Mutating a nanobody against a CZB domain-containing protein

The target is a CZB domain-containing protein from Vogesella: MAKAITAGTNASFMEVVKLDHVVYKMEIYKAFIGYHTLDAGQLSNHTHCRLGKWYYEGRGHQQCRDQTSYGQLEAPHARVHESGKAALQAFYAADYSAASQALATMEQSSEEVMGLLDRLVHLSH

The starting nanobody, numbered sequentially like the target, is: QVQLQESGGGLVQAGGSLRLSCAVSGSTISEYYMGWYRQAPGKQREFVASILPKGTTVYRDSVKGRFTISRDNAKNTVYLQMNSLKPEDTAVYYCNAEKDGPLFGFAEYDYWGQGTQVTVSS

Folding the sequences together gives this model.
């Protein structure tokens, strides 16, 4: 009973974290189409988004740190945030080739993060 | 009004050490995500280290094991101890303070120091 409730809670948290990163990427794309202005300084780094708080000071650190997928998460997660900032900076500098390349890196890294989060849900049971 | 002042930069031989300081006035550092960033000429500013409100430290992979971030709440100061310095560590180092914004992944305010130059010669 308690194990099933804990497993359901972790899976729900992981879906919320995935949505957070979708929103993060959407705000960058909205800036690209002129819907709003978004300064790269308004993007936080990877340490204190919701996933970052879970990873460094939350339940992920306490319960999952011995898992391979947990250890693999940090680098692509940092790359999502670094690439998102780089894409905005390049876009506002009118370097659209660099912006496109940074966006591709951001999306590829995001896919890595999403896959690792899925594996953590399956393995942490 | 929050102000950040870095000090401790300079010229050092490869393999050497430096300790950077970031003195904060106008607010209490324990309320912020305090961090260090660096920027080499022609490159983007990059994350180096952060100390989170609960005291957890986070480092860029390339500096793990060589750099240590710490804070002294009584002196309202954050430090970056840099050991085993390499020429690729050459950059202007900036102290940063961030607070959470209302939207995920966004800062409401960020504050930056003026930077301190670190130069590591071969």
């Amino acid at each position: 009973m308690a194990k099933a409730i804990t497993a359901g809670t972790n899976a729900s948290f992981m879906e919320v974290v995935k949505l957070d990163h979708v929103v993060y990427k959407m705000e960058i794309y909205k800036a690209f189409i002129g819907y709003h202005t978004l300064d790269a300084g308004q993007l936080s780094n990877h340490t204190h988004c919701r996933l970052g708080k879970w990873y460094y000071e939350g339940r992920g650190h306490q319960q999952c740190r011995d898992q391979t997928s947990y250890g693999q998460l940090e680098a692509p997660h940092a790359r999502v945030h670094e690439s998102g900032k780089a894409a905005l900076q390049a876009f506002y500098a009118a370097d659209y080739s660099a912006a496109s390349q940074a966006l591709a890196t951001m999306e590829q890294s995001s896919e890595e993060v999403m896959g690792l989060l899925d594996r953590l849900v399956h393995l942490s049971h | 009004q929050v102000q950040l002042q870095e000090s401790g930069g300079g010229l050092v031989q490869a393999g050497g050490s430096l300790r950077l300081s970031c003195a904060v006035s106008g607010s209490t550092i324990s309320e912020y995500y305090m961090g260090w960033y660096r920027q080499a000429p022609g490159k983007q500013r990059e994350f180096v280290a952060s100390i989170l409100p609960k005291g957890t430290t986070v480092y860029r992979d390339s500096v793990k094991g060589r750099f240590t971030i710490s804070r002294d709440n009584a002196k309202n100061t954050v430090y970056l101890q840099m050991n085993s310095l390499k020429p690729e560590d050459t950059a202007v180092y900036y102290c940063n303070a961030e607070k959470d914004g209302p939207l995920f992944g966004f800062a409401e305010y960020d504050y930056w120091g003026q930077g301190t130059q670190v130069t590591v010669s071969s």

All structures and binding changes here are computed predictions, with nothing measured at the bench.

What happens when the starting nanobody, the first baseline, takes Y33D in CDR1 and G105F in CDR3? The mutant is predicted to bind worse. In the baseline, Tyr33 rests against target His48, and the backbone of Gly105 hydrogen-bonds to target Ser44. The mutations remove one aromatic ring and insert another at a flexible glycine. Either could be costly, but the mutant cannot be placed reliably on the target, so the cause stays open.

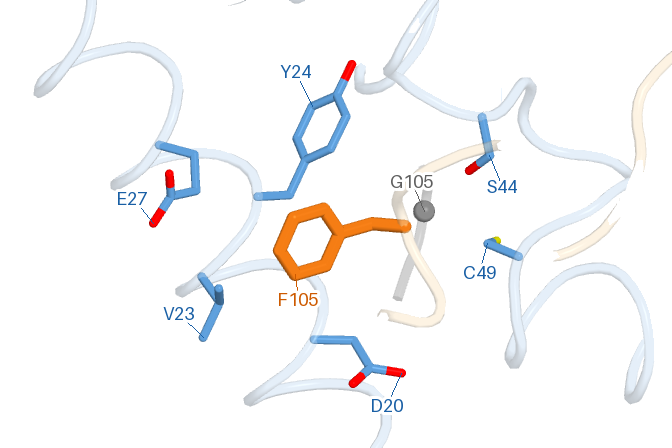
G105F near target Asp20, Tyr24, Ser44 and Cys49, with the old residue in gray, the new in orange and the target's residues in blue. Dashes in these pictures mark polar contacts in a single prediction; a bond that most other predictions lack is treated as absent in the text.

How does the baseline respond to D100S and A107Y, both in CDR3? Predicted binding is worse. Asp100 forms a salt bridge with target Lys53 and a hydrogen bond with target His48, while Ala107 pairs backbone to backbone with target Gln42. Serine gives up the charge and tyrosine needs far more room than alanine, though without a dependable model of this complex these are only possible explanations.

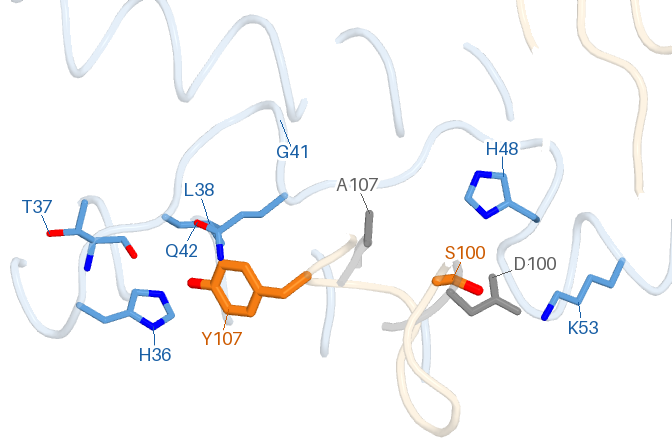
D100S and A107Y, overlaid on the baseline's pose, near target Gln42, His48 and Lys53.

What about L103F with D110N, also in CDR3? This mutant, too, is predicted to bind worse. Leu103 only grazes target Val23, and Asp110 only grazes target Gly41. Such faint contacts do not explain the loss, and the mutant's position on the target is uncertain. The starting design remains the baseline.

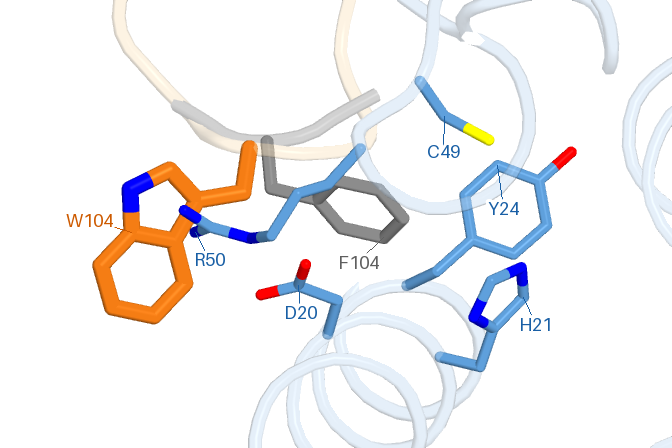
F104W near target Asp20, Cys49 and Arg50.

Correction of order aside, the CDR3 mutations E98D and F104W come before that pair, so what do they do to the same baseline? They are predicted to make it bind worse. Glu98 touches and hydrogen-bonds to target His48, and Phe104 lies against target Asp20, Cys49 and Arg50. Aspartate may fall short of its partner, or tryptophan may be too broad, but no reliable pose emerges to decide between them.

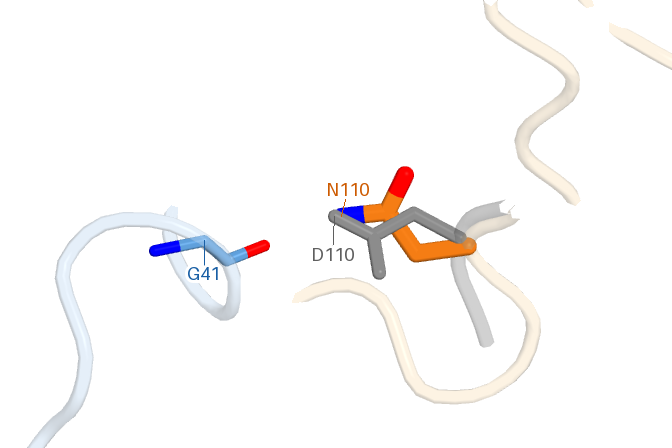
D110N, overlaid on the baseline's pose, near target Gly41.

What does L103R do on its own? The mutant is predicted to bind much better. Where leucine merely brushes target Val23, arginine lies along target Glu27 and forms a salt bridge with it. A long, positively charged side chain appears to suit this spot because it reaches an acid that leucine cannot pair with. The binder's Glu98 loses its packing against target His48, evidently an affordable cost. This mutant becomes the baseline.

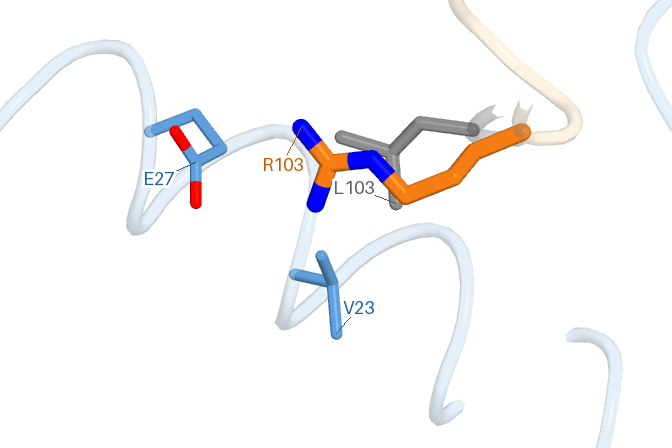
L103R beside target Val23 and Glu27.

With Arg103 in the binder, what is the effect of G105M? Binding is predicted to be worse. Methionine keeps the backbone hydrogen bonds to target Ser44 and settles among target Asp20, His21, Tyr24, Cys49 and His81, while the binder's Arg103 stops packing against target Glu27. That loss, or the loss of glycine's flexibility, might offset the added surface, but the contacts give no clear explanation. The baseline is unchanged.

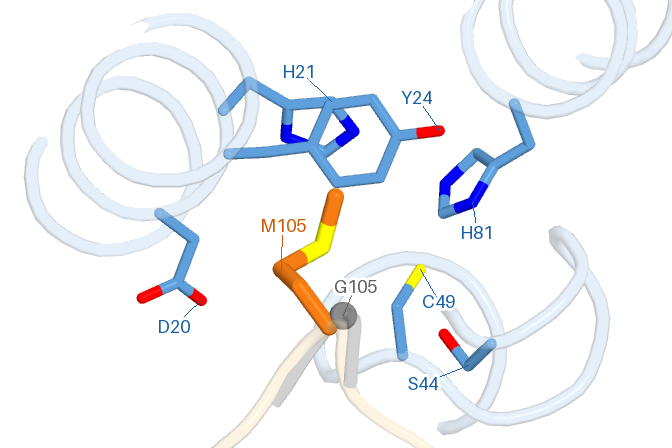
G105M among target Asp20, His21, Tyr24, Ser44, Cys49 and His81.

How does L52K in CDR2 fare together with D110N? The pair is predicted to bind much better. Leu52 leans on target Thr47 and Glu57, whereas Lys52 answers the charge of that glutamate with a salt bridge. Asp110, which in this baseline touches target Gly41 and pairs with target Lys85, gives way to a neutral amide. Asn110 loses the salt bridge but hydrogen-bonds to target Asn45 and the backbone of target Leu43, and its own backbone bonds to that of Gly41. Unlike aspartate, asparagine can donate side-chain hydrogen bonds, which may suit this target loop.

Other contacts shift as well: framework Tyr37 gains a hydrogen bond to target Thr47, and a few packing contacts disappear. Neither mutation can be credited alone, and both enter the baseline.

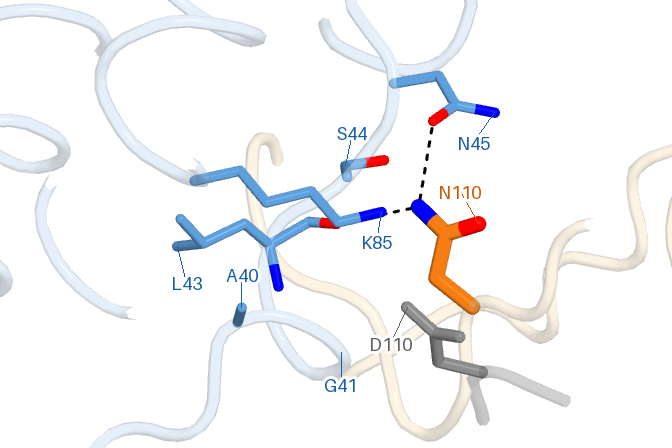
D110N near target Gly41, Leu43, Asn45 and Lys85.

What follows from shrinking two CDR3 side chains with F104L and A107G? Predicted binding is much worse. Phe104 covers target Cys49 and Arg50, but leucine reaches only the arginine. Gly107 preserves the backbone hydrogen bond to target Gln42 while losing alanine's packing against it, and the binder's Asn110 no longer nestles against target Gly41. Less buried surface and a looser loop are plausible causes, despite a few new contacts elsewhere.

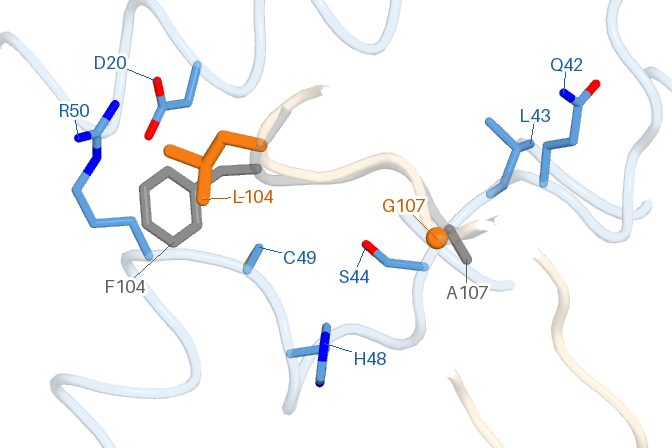
F104L and A107G near target Gln42, Cys49 and Arg50.

And if F104L is paired with E108D in CDR3 instead? The mutant is predicted to bind worse than the baseline. Leu104 again holds target Arg50 and lets go of Cys49. Glu108 only skims target Gly41 and Gln42, and Asp108 skims just the latter. The binder's Tyr109 gains a hydrogen bond to target Asp39, while Ala107 loses its packing against target Gln42. Suspicion falls on the shared F104L, although it is not tested alone, and neither pair is kept.

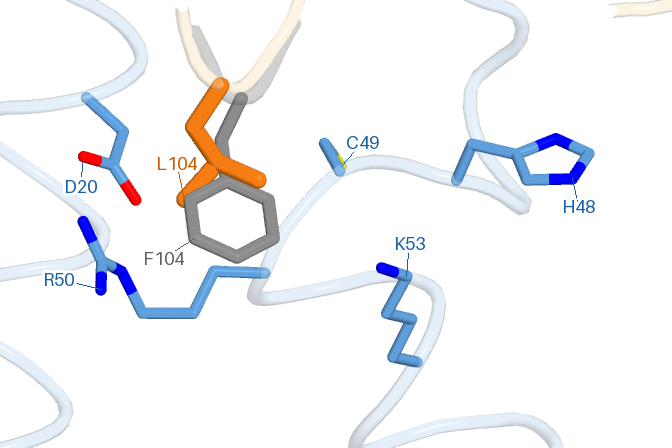
F104L near target Asp20, Cys49 and Arg50.

What comes of combining D100Y with R103L? The result is worse predicted binding. Asp100 makes only marginal contact with target Lys53 in this baseline, and tyrosine hydrogen-bonds to that lysine and lies against both it and target His48. Leu103, however, forfeits the salt bridge to target Glu27 and finds no stable partner. Given the earlier effect of L103R alone, the reversal is the likelier culprit. The baseline stands.

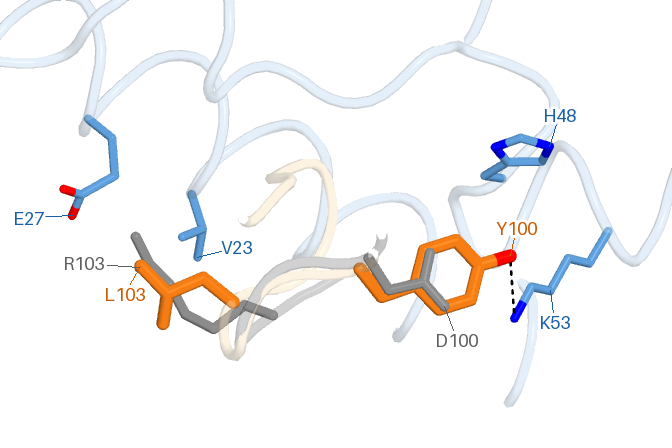
D100Y and R103L near target Val23, Glu27, His48 and Lys53.

How do D100E and G105M behave together? This mutant is predicted to bind better. Glutamate, one carbon longer than aspartate, turns the marginal contact with target Lys53 into a salt bridge. Met105 again occupies the pocket of target Asp20, His21, Tyr24, Cys49 and His81, keeping the backbone pairing with Ser44. Framework Arg45 gains a salt bridge to target Glu82, while the binder's Tyr37, Phe104 and Ala107 each shed some packing.

G105M alone is unfavorable on an earlier baseline, so either D100E supplies the gain or methionine's value depends on its surroundings. Both mutations are carried forward.

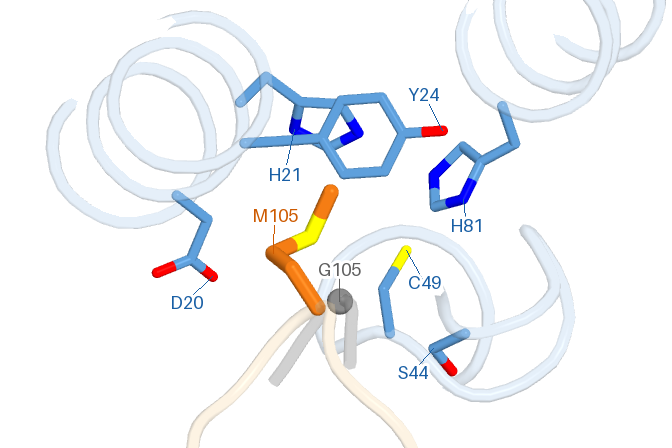
G105M with target Asp20, His21, Tyr24, Ser44, Cys49 and His81 around it.

What do F104L and M105F do to this new baseline? The mutant is predicted to bind much worse. Leu104 retains target Arg50 and adds Asp20, and Phe105 meets the same target residues as methionine, so the contacts do not account for the drop. A rigid ring may fit the pocket less comfortably than a flexible chain, and leucine may be a poor substitute for the flat face of Phe104.

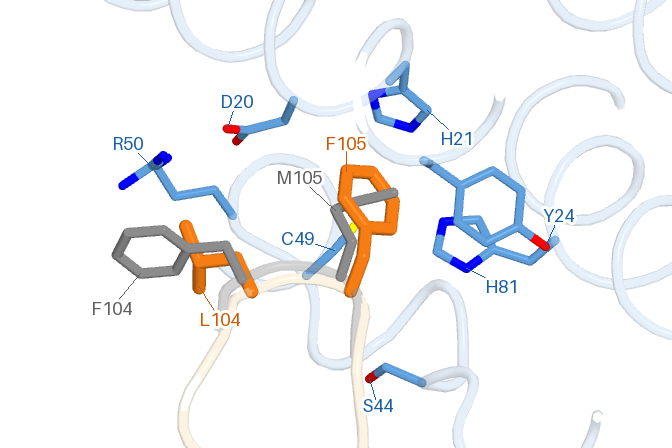
F104L and M105F near target Asp20, Tyr24, Cys49, Arg50 and His81.

Where does Y33N with N96R in CDR3 lead? It leads to much worse predicted binding. In the baseline, Tyr33 sits against target His48 and Asn96 hydrogen-bonds to target Asn45. The mutant has no trustworthy pose, so its contacts cannot be read. Asparagine may offer the histidine too little nonpolar surface, or arginine may crowd a site that accommodates a small amide.

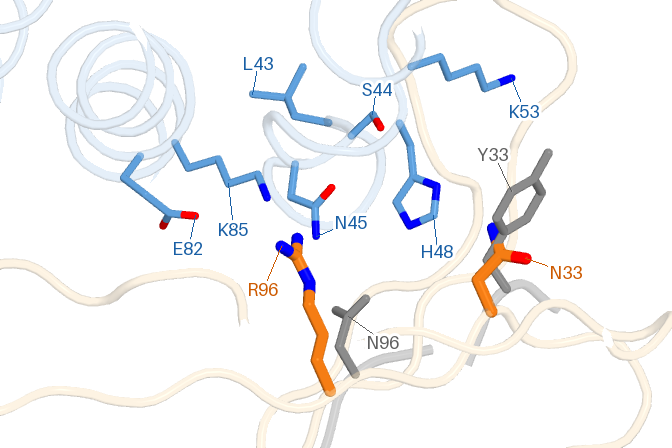
Y33N and N96R near target Asn45, His48 and Glu82.

What if M105F comes with A107V? Predicted binding is worse. Phe105 stays against target Asp20, Tyr24 and Cys49 but misses His21 and His81. Val107 keeps its backbone bond and adds contact with target Gln42, Ser44 and His48. Meanwhile the binder's Glu98 shifts away from target Ser44, and Glu100 loses its salt bridge to target Lys53. The extra bulk may displace neighboring polar contacts. The baseline again stays as it is.

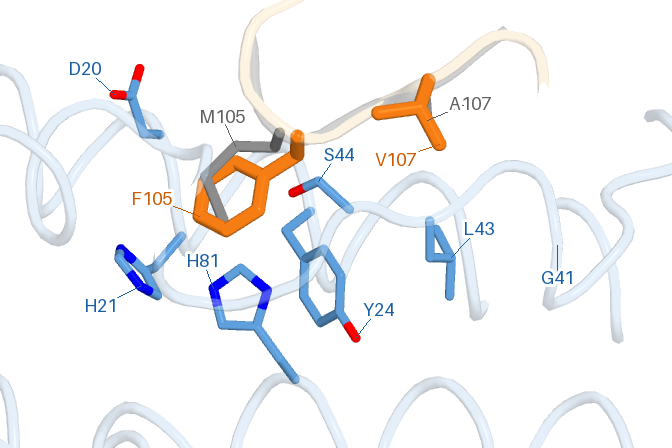
M105F and A107V near target Asp20, His21, Tyr24, Ser44 and His81.

How does the nanobody take S50K in CDR2 with F106Y in CDR3? It is predicted to bind about as well as before. Ser50 hardly reaches target His48, whereas lysine forms a salt bridge with target Glu57 and a hydrogen bond to the backbone of target Thr47. Tyr106 gains a hydrogen bond to target Glu27 but loses phenylalanine's contacts with target Leu38 and Leu43, and the binder's Arg103 loses its salt bridge. Gains and losses seem to cancel, and the mutations are not adopted.

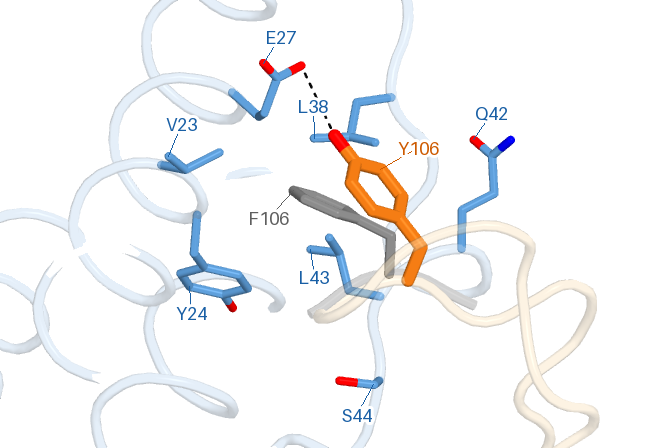
F106Y near target Glu27, Leu38 and Leu43.

What does Y33I do alone? Predicted binding is essentially unchanged. Isoleucine rests against target His48 just as tyrosine does, suggesting that nonpolar bulk is enough here without a ring or hydroxyl. The baseline keeps its tyrosine.

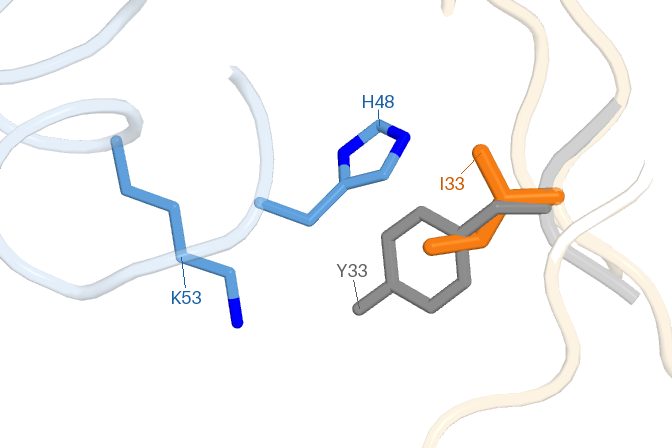
Y33I near target His48 and Lys53.

The best design overall carries L52K, D100E, L103R, G105M and D110N, has a confidently modelled interface, and is predicted to bind much better than the start: QVQLQESGGGLVQAGGSLRLSCAVSGSTISEYYMGWYRQAPGKQREFVASIKPKGTTVYRDSVKGRFTISRDNAKNTVYLQMNSLKPEDTAVYYCNAEKEGPRFMFAEYNYWGQGTQVTVSS

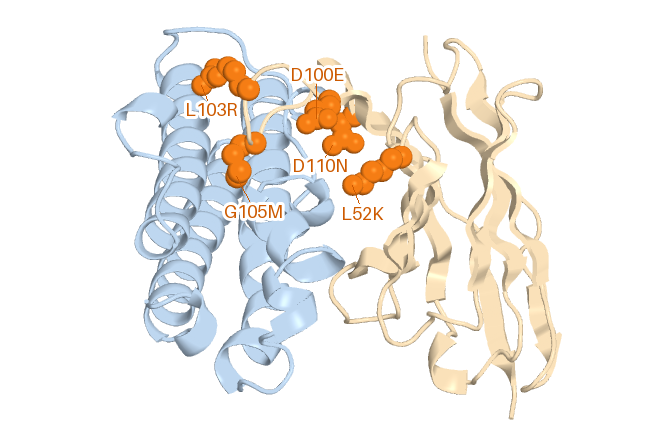
The final complex, with the target in pale blue, the binder in pale orange and the side chains that differ from the start as orange spheres.

The predictions favor a binder that meets this target's charges with long side chains of opposite sign. Arg103 facing target Glu27 has the clearest support. Lys52 facing target Glu57 and Glu100 facing target Lys53 fit the pattern, though each arrives with another mutation. Along the target stretch from Gly41 to Thr47, the favored design makes hydrogen bonds through its Tyr37, Asn96, Glu98, Asn110 and the backbone of residues 105 and 107.

For packing, the models favor Phe104 against target Arg50, retain Phe106 beside target Leu38 and Leu43, and accept tyrosine or isoleucine at binder position 33 against target His48. Met105 fills the pocket by target Tyr24, but belongs to an improvement only alongside D100E. The predictions argue against leucine at 104, phenylalanine at 105, replacing Ala107, and small polar residues at 33, with the caution that all of these are seen only in double mutants.